# Editing a nanobody against a Ruminococcus RNA-binding protein

## The starting design

The target is an RNA-binding protein from Ruminococcus sp., possibly a single domain of it. The binder is a 126-residue nanobody, numbered sequentially along its chain. All structures and binding outcomes here are model predictions, not assay measurements.

Target sequence: MKTAVNVSKGLIVRATAGRESGRLFVITETENQYCMIADGKSRKLSSPKRKNPRHLQFTEKCVDLNNMTDRKLKKILSQYSEELT

Starting nanobody: QVQLVESGGGLVQPGGSLRLSCAASGSISSVIQSGWYRQAPGKQRELVAHINSDGITNYADSVKGRFTISRDNAKNTVYLQMNSLKPEDTAVYYCNELTYDDDDDDYSGGNFYKSWGQGTQVTVSS

Backbone model:
Amino acid sequence: MKTAVNVSKGLIVRATAGRESGRLFVITETENQYCMIADGKSRKLSSPKRKNPRHLQFTEKCVDLNNMTDRKLKKILSQYSEELT
Amino acid sequence: QVQLVESGGGLVQPGGSLRLSCAASGSISSVIQSGWYRQAPGKQRELVAHINSDGITNYADSVKGRFTISRDNAKNTVYLQMNSLKPEDTAVYYCNELTYDDDDDDYSGGNFYKSWGQGTQVTVSS
């Protein structure tokens, strides 16, 4: 059974490889082979990072990106990180 | 497309163990995260565990320390080892695969899809 587009902009993910392993991000856009990710901190909304989805752990939590700012995003991800502990 | 077949469910006494298997076929090279979910009567389906392509796992609090998710890439099979089973673990268990696919007929760009198995019943009762 296939459910299309169940993963949308704003989905919270955790990097599982590379320099940013363990950090939380949101998906800002999907491309053919990559997700664009941002955290409002080292990867701002205006300058997201291209990431191979094989190196992401996908959560069930989505953030509404309408009117989002780097400051708000950073706060949201920090709060979600605390809930995971 | 990915097709999933679960097996390994059954009736077991409290404190017992079961090992569930989820065999995947089809477009398996596009799978990026595999997981197990469960649904008890009258409740919503809940996450039990998932494992991504890097082998990073996550578990529901209710099963941590008792259940272990693993993958055998040679067999394209994901396992859930369930130890110290409790009556509260009684549910239909579903495996799930998340794929990232750039050849979607419906949309441009990359897309995520979830595929589900038919489910396997686990009953923990004395």
């Amino acid at each position: 059974m296939k459910t299309a587009v169940n993963v949308s902009k704003g989905l919270i993910v955790r990097a599982t490889a590379g320099r940013e392993s363990g950090r939380l991000f949101v998906i800002t856009e999907t491309e053919n082979q990559y997700c664009m990710i941002a955290d409002g901190k080292s990867r701002k909304l205006s300058s997201p990072k291209r990431k191979n989805p094989r190196h992401l752990q996908f959560t069930e939590k989505c953030v509404d990106l309408n009117n989002m700012t780097d400051r708000k995003l950073k706060k949201i991800l920090s709060q979600y990180s605390e809930e995971l502990t | 497309q990915v097709q999933l077949v679960e097996s390994g469910g059954g009736l077991v006494q409290p404190g017992g163990s079961l090992r569930l298997s989820c065999a995947a076929s089809g477009s398996i090279s596009s799978v990026i995260q595999s997981g197990w979910y469960r649904q008890a009567p009258g409740k919503q389906r809940e996450l039990v565990a998932h494992i991504n392509s890097d082998g990073i796992t996550n578990y529901a609090d209710s099963v941590k320390g008792r259940f272990t998710i693993s993958r055998d890439n040679a067999k394209n099979t994901v396992y859930l080892q369930m130890n110290s089973l409790k009556p509260e673990d009684t549910a239909v268990y579903y495996c799930n695969e998340l794929t990232y696919d750039d050849d979607d007929d419906d949309y441009s760009g990359g897309n995520f899809y979830k595929s589900w198995g038919q489910g396997t019943q686990v009953t923990v009762s004395s």

All three CDR loops meet the target. Binder Ile32, Gln33, Leu98 and Phe112 gather around target Phe58, on a strand, while CDR1 and CDR2 both reach target Arg54, in a loop. In CDR3, Tyr100 hydrogen-bonds to the backbone of target Glu31 and Tyr34, and Tyr113 and Lys114 lie along the target's N-terminal segment. Framework Tyr37 hydrogen-bonds to target Glu60.

Each mutant is made from the best design so far and compared with it.

## Lys114Met

Lys114Met, in CDR3, improves predicted binding. The lysine forms a salt bridge with target Glu60 and a backbone hydrogen bond with target Thr3. With methionine the pose shifts: the backbone pairs with target Val5, and the side chain rests against target Val7, Leu11 and Glu60.

A flexible, nonpolar side chain plausibly suits this partly hydrophobic patch. Target Glu60 finds a new partner in binder Arg45, and binder Asp54 gains a salt bridge to target Arg54, although CDR1 loses its backbone bonds to that arginine. Met114 is carried forward.

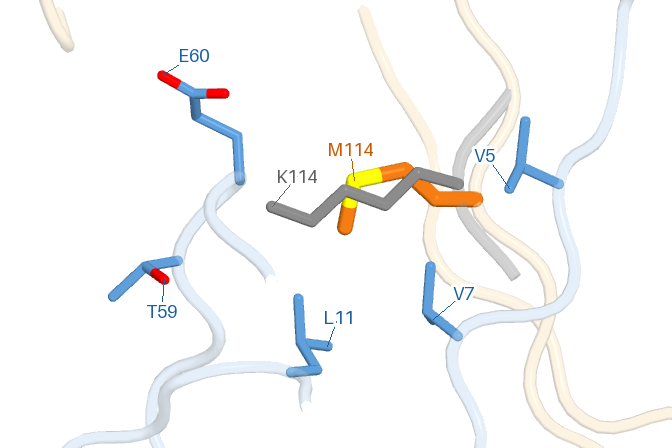
Lys114Met near target Val5, Val7, Leu11 and Glu60, with the old binder laid onto the new pose, the old side chain gray, the new one orange and target residues blue. The close-ups each come from a single predicted structure, whose polar contacts are dashed; a bond that most other predictions lack is treated as absent in the text.

## Gln33Glu

With Gln33Glu in CDR1, predicted binding is sharply reduced. The glutamine lies against target Phe58 and hydrogen-bonds to its backbone; the mutant cannot be placed reliably. Glutamate has nearly the same shape, but it is charged and cannot donate a hydrogen bond, which probably makes it a poor partner here. Gln33 stays.

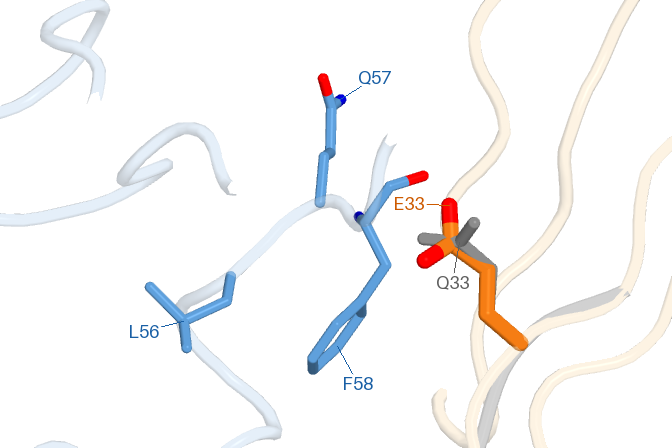
Gln33Glu near target Leu56, Gln57 and Phe58, with the mutant laid onto the earlier pose.

## Asn52Asp, Tyr100Ile, Gly110Asn and Tyr113Phe

These edits, one in CDR2 and three in CDR3, are predicted to impair binding severely, leaving no trustworthy pose. Beforehand, binder Tyr100 contacts target Asn32 and Gln33, Tyr113 covers target Ala4 to Asn6, Gly110 bonds through its backbone to target Thr30, and Asn52 only grazes target Arg54. The damage cannot be assigned to any one edit, and all are dropped.

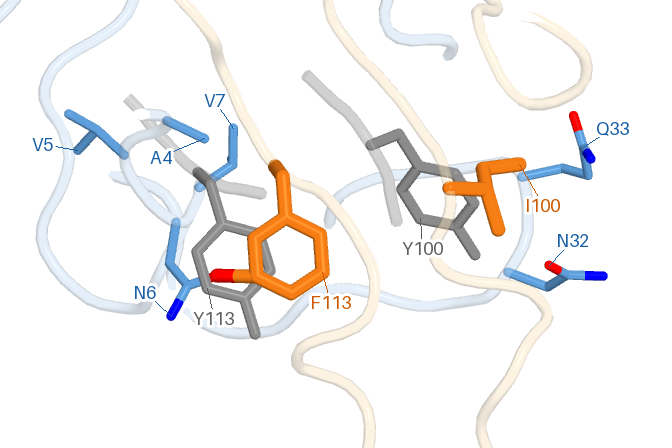
Tyr113Phe and Tyr100Ile with target Ala4 to Val7, Asn32 and Gln33.

## Asp102Ser, Asp104Lys, Asn111Gly and Phe112Val

Predicted binding is greatly improved by this CDR3 set. Binder Phe112 spans target Thr30, Cys35, Pro53 and Phe58. The smaller valine sits against target Val7 and keeps the backbone bonds to target Val7 and Ser8. Gly111 gives up the asparagine's hydrogen bond to target Ser8, while binder Tyr113 gains one to target Asn6 and Tyr100 moves its bond from the backbone of target Asn32 to that of Gln33. Binder positions 102 and 104 make no lasting contact before or after.

Smaller residues may let the loop settle better, or the change in charge may help, but the contacts do not settle the cause. All four edits are kept.

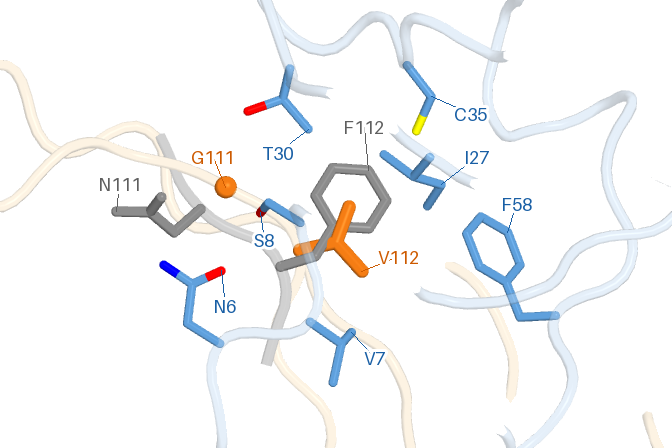
Phe112Val and Asn111Gly with target Asn6, Val7, Ser8, Thr30, Cys35 and Phe58.

## Ser102Ala, Val112Leu, Met114Pro and Ser115Asn

Together these CDR3 edits reduce predicted binding steeply, and the binder's placement becomes uncertain. Binder Ser102 and Ser115 have little or no target contact, whereas Val112 and Met114 pair with the backbone of target Val7 and Val5. Proline has no backbone NH and could disrupt that pairing, though it is not tested alone. The set is discarded.

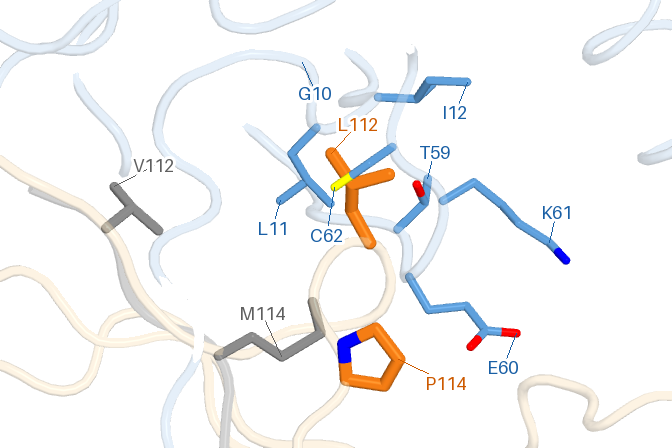
Val112Leu and Met114Pro near target Leu11, Ile12, Thr59 and Glu60, with the mutant laid onto the earlier pose.

## Tyr100Glu, Lys104Ser, Val112Phe and Met114Leu

This CDR3 mutant is predicted to bind far more weakly, and no dependable pose emerges. It replaces the binder's ring against target Thr30 and Gln33 with a charge, and reshapes both side chains that meet target Val7. Any of these could matter; binder Lys104 has no persistent contact to lose. Nothing is carried forward.

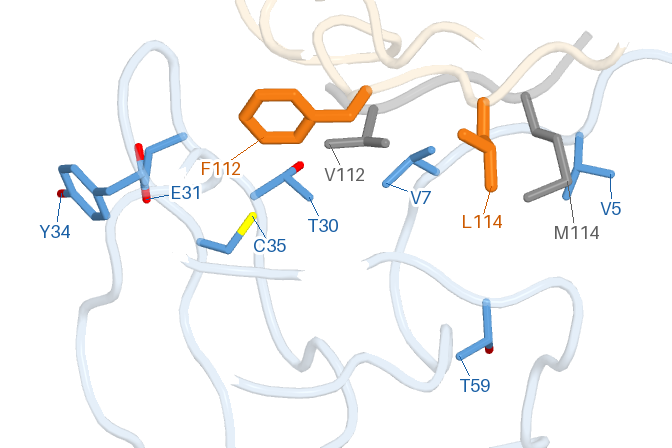
Val112Phe and Met114Leu with target Val5, Val7, Thr30, Tyr34 and Cys35.

## Ser53Asp, Leu98Ile and Tyr113Arg

Predicted binding falls sharply with these three edits, even though the new contacts look reasonable. In CDR2, Asp53 turns a glancing contact with target Arg54 into a salt bridge. In CDR3, Ile98 still meets target Phe58, and Arg113 hydrogen-bonds to target Ala4 and Asn6. However, the pose shifts, and binder Ile32 and Gln33 lose their hold on target Phe58, which may outweigh the gains. The mutant is set aside.

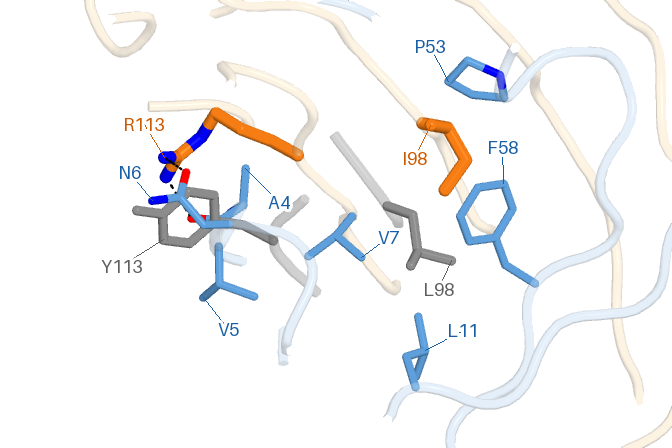
Tyr113Arg and Leu98Ile with target Ala4 to Val7, Leu11 and Phe58.

## Ser53Asp

On its own, Ser53Asp greatly reduces predicted binding, so it could account for the previous result. The serine only brushes target Arg54, and the aspartate mutant has no reliable pose. Binder Asp54 already pairs with that arginine, and a second carboxylate next door may disturb the arrangement. A nearby opposite charge does not guarantee a gain. Ser53 stays.

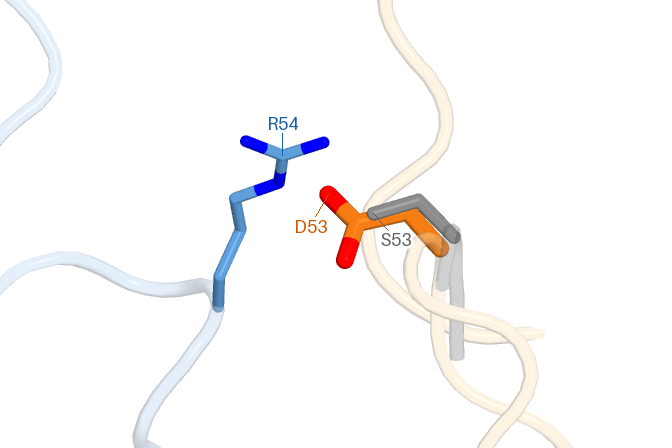
Ser53Asp beside target Arg54, with the mutant laid onto the earlier pose.

## Leu98Ile, Asp105Gly and Asp106Ser

These CDR3 edits are predicted to improve binding. Isoleucine contacts target Phe58, as leucine does, and binder positions 105 and 106 remain without steady partners. Elsewhere, binder Tyr100 gains contact with target Tyr34 and a hydrogen bond to its backbone, and framework Gln3 reaches target Met1. Removing two negative charges or changing the branching at position 98 may reposition the loop, but the effects cannot be separated. All three join the best design so far.

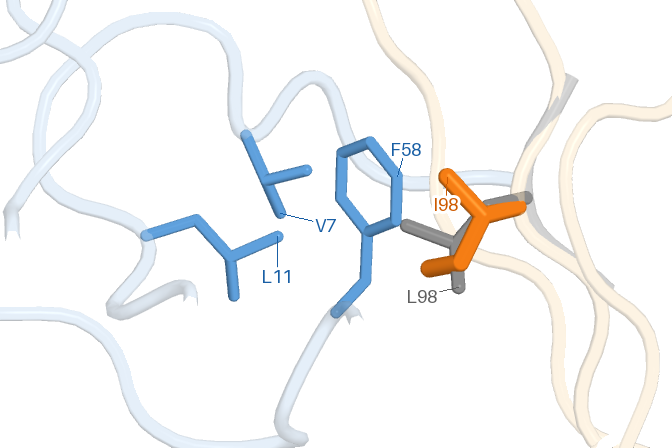
Leu98Ile with target Val7, Leu11 and Phe58.

## Tyr100Thr

Tyr100Thr, in CDR3, causes a large drop in predicted binding. The tyrosine lies against target Thr30, Gln33, Tyr34 and Pro53 and hydrogen-bonds to the backbone of target Gln33 and Tyr34. Threonine keeps a hydroxyl but makes only faint contacts, apparently lacking the reach and surface of the ring. The salt bridges of binder Arg45 and Asp54 also disappear, despite new contacts with target Arg54. Tyr100 stays.

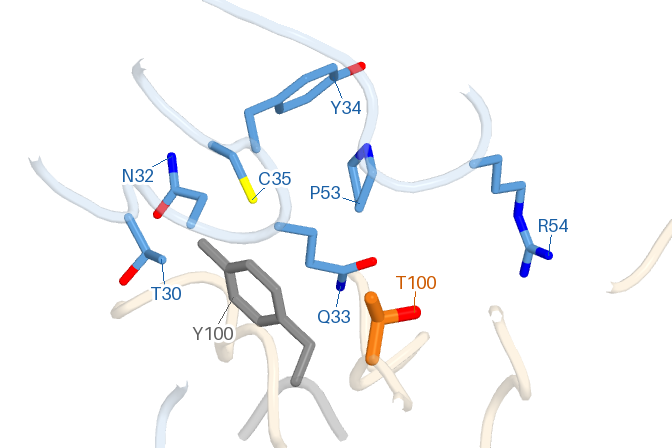
Tyr100Thr with target Thr30, Gln33, Tyr34, Pro53 and Arg54.

## Gln33Phe, Ser108Leu and Val112Tyr

Here predicted binding is much reduced. Binder Phe33 lies against target Gln57 and Phe58 but cannot make the glutamine's hydrogen bond. Binder Tyr112 keeps its backbone bonds and extends to target Ile27, Thr30 and Cys35, while Leu108 skims target Asn6. Meanwhile binder Tyr100 loses target Thr30 and trades its bonds to target Gln33 and Tyr34 for one to Asn32. The larger ring at 112 may crowd it, though the edit at 33 could equally be responsible. None is kept.

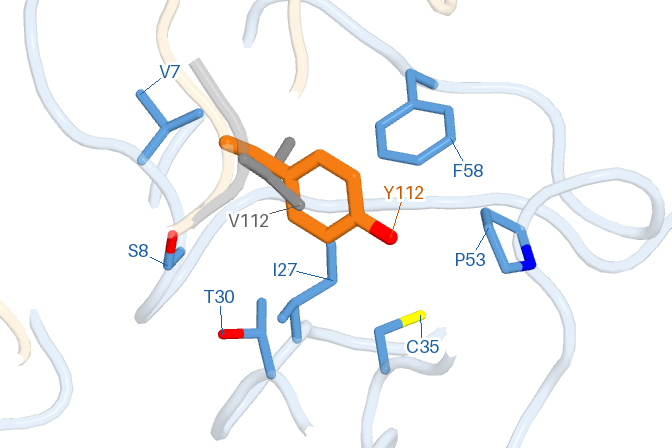
Val112Tyr with target Val7, Ser8, Ile27, Thr30, Cys35 and Phe58.

## Asn52Gly, Ile98Thr and Tyr113Arg

This combination is predicted to impair binding heavily, and its pose is unresolved. It puts a polar residue where binder Ile98 meets target Phe58, removes the binder's ring over target Ala4 to Asn6, and deletes a CDR2 side chain that hardly reaches target Arg54. Lost packing is a plausible cause, but no edit is isolated. The best design so far stands.

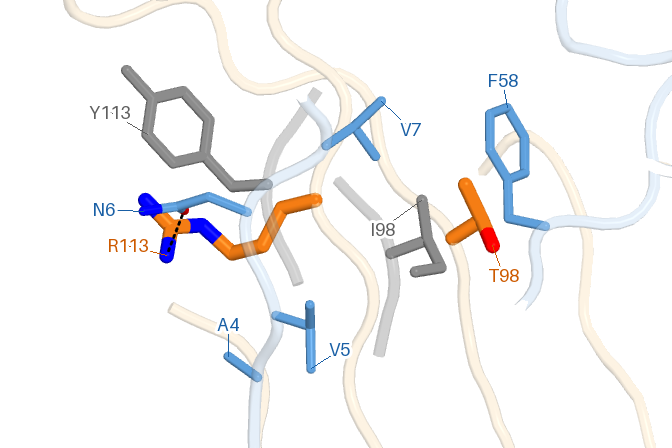
Tyr113Arg and Ile98Thr with target Ala4 to Val7 and Phe58.

## Asn58Ser, Ile98Thr, Ser108Arg and Tyr113Ser

Predicted binding is strongly reduced by these four edits. Binder Thr98 still touches target Phe58, and Arg108 adds a backbone bond to target Asn32. But Ser58, in CDR2, has only a weak remnant of the asparagine's contact with target Gln57, and Ser113 loses the tyrosine's packing and its hydrogen bond to target Asn6. Shortening these side chains may cost more than the new bond supplies. The edits are dropped.

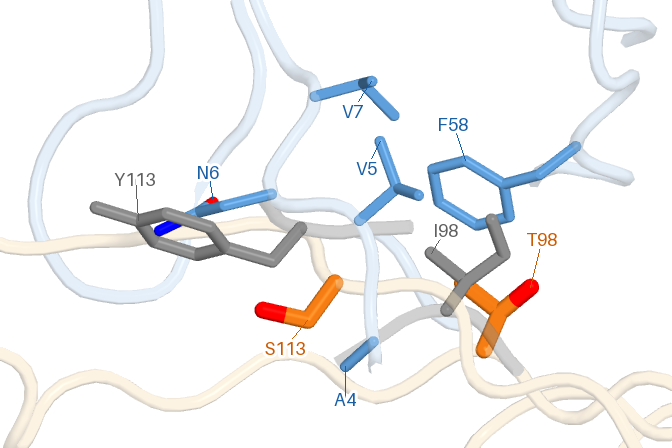
Tyr113Ser and Ile98Thr with target Ala4 to Val7 and Phe58.

## Ser108Tyr

Ser108Tyr leaves predicted binding essentially unchanged. The CDR3 serine has no steady partner, and tyrosine only grazes target Ala4. A large side chain seems to add little when it stays at the edge of the interface. Ser108 is retained.

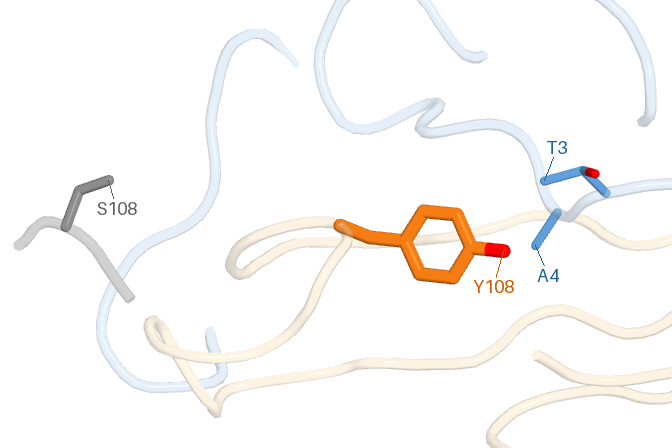
Ser108Tyr near target Thr3 and Ala4, with the old binder laid onto the new pose.

## Gln33Leu, Tyr100Asn, Ser108His and Tyr113Leu

This mutant shows a large reduction in predicted binding and cannot be positioned with confidence. Apart from the peripheral Ser108, each replaced binder residue both packs and hydrogen-bonds: Gln33 at target Phe58, Tyr100 at target Gln33 and Tyr34, and Tyr113 at target Asn6. Losing them together probably removes too much support. None of the edits is adopted.

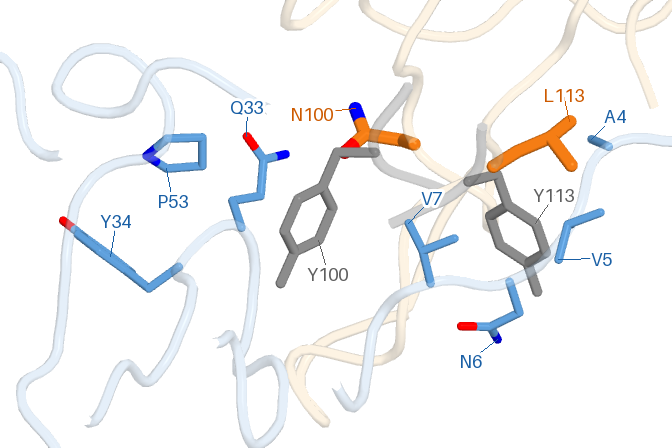
Tyr100Asn and Tyr113Leu near target Ala4 to Val7, Gln33, Tyr34 and Pro53, with the mutant laid onto the earlier pose.

## Asp54Arg, Tyr100Thr and Ser115Tyr

These edits are predicted to weaken binding greatly. Reversing the charge at binder position 54 removes the salt bridge and leaves an arginine near target Arg54. Binder Thr100 again makes only slight contacts. Binder Tyr115 comes to rest on target Ala4, but the pose shifts and binder Tyr113 loses that same residue. Since Tyr100Thr is damaging alone, the cost of the other edits is unknown. The mutant is discarded.

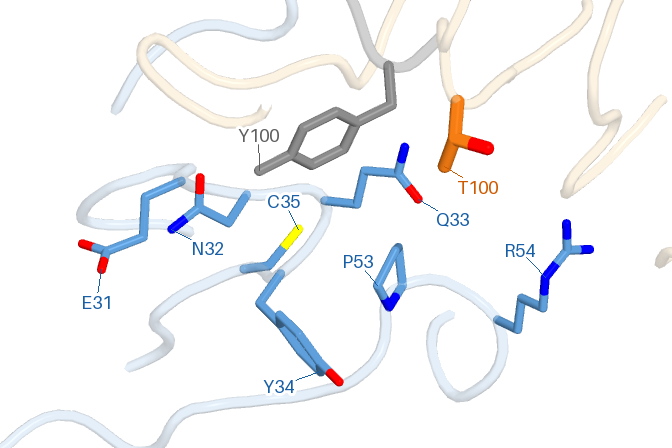
Tyr100Thr with target Glu31 to Cys35, Pro53 and Arg54.

## The final design

The best design overall carries Leu98Ile, Asp102Ser, Asp104Lys, Asp105Gly, Asp106Ser, Asn111Gly, Phe112Val and Lys114Met, all in CDR3. Its predicted binding is greatly improved over the start, and its interface is modelled with confidence.

Final nanobody: QVQLVESGGGLVQPGGSLRLSCAASGSISSVIQSGWYRQAPGKQRELVAHINSDGITNYADSVKGRFTISRDNAKNTVYLQMNSLKPEDTAVYYCNEITYDSDKGSYSGGGVYMSWGQGTQVTVSS

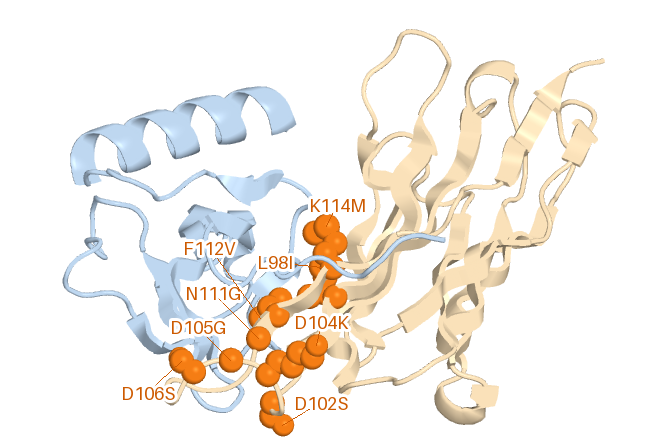
The final complex, with the target pale blue, the binder pale orange and side chains that differ from the start as orange spheres.

## What this target wants from a binder

The predictions favor a CDR3 that pairs backbone to backbone with target Val5 and Val7. Along this stretch, the best design uses a compact valine at binder position 112, a tyrosine at 113 over target Ala4 to Asn6, and a methionine at 114 against target Val7 and Leu11. Only the methionine's benefit is shown by a single edit.

Around target Phe58, they favor nonpolar binder side chains at 32 and 98, with Gln33 supplying a neutral amide for the target's backbone. Binder Tyr100 offers both a ring and a hydrogen bond to the target's Gln33 and Tyr34 region, and no mutant replacing it is predicted to bind as well. Salt bridges from binder Arg45 to target Glu60 and from binder Asp54 to target Arg54 complete the interface.

The clearest things to avoid are a negative charge at binder position 33 or 53 and a short side chain at 100. Proline at 114, larger residues at 112 and loss of Tyr113 are also suspect, though seen only in combinations. Binder position 108 tolerates tyrosine without predicted gain. Finally, the predictions favor designs with fewer aspartates between binder positions 102 and 106, although that stretch makes no steady contact in the best design and its contribution is never isolated.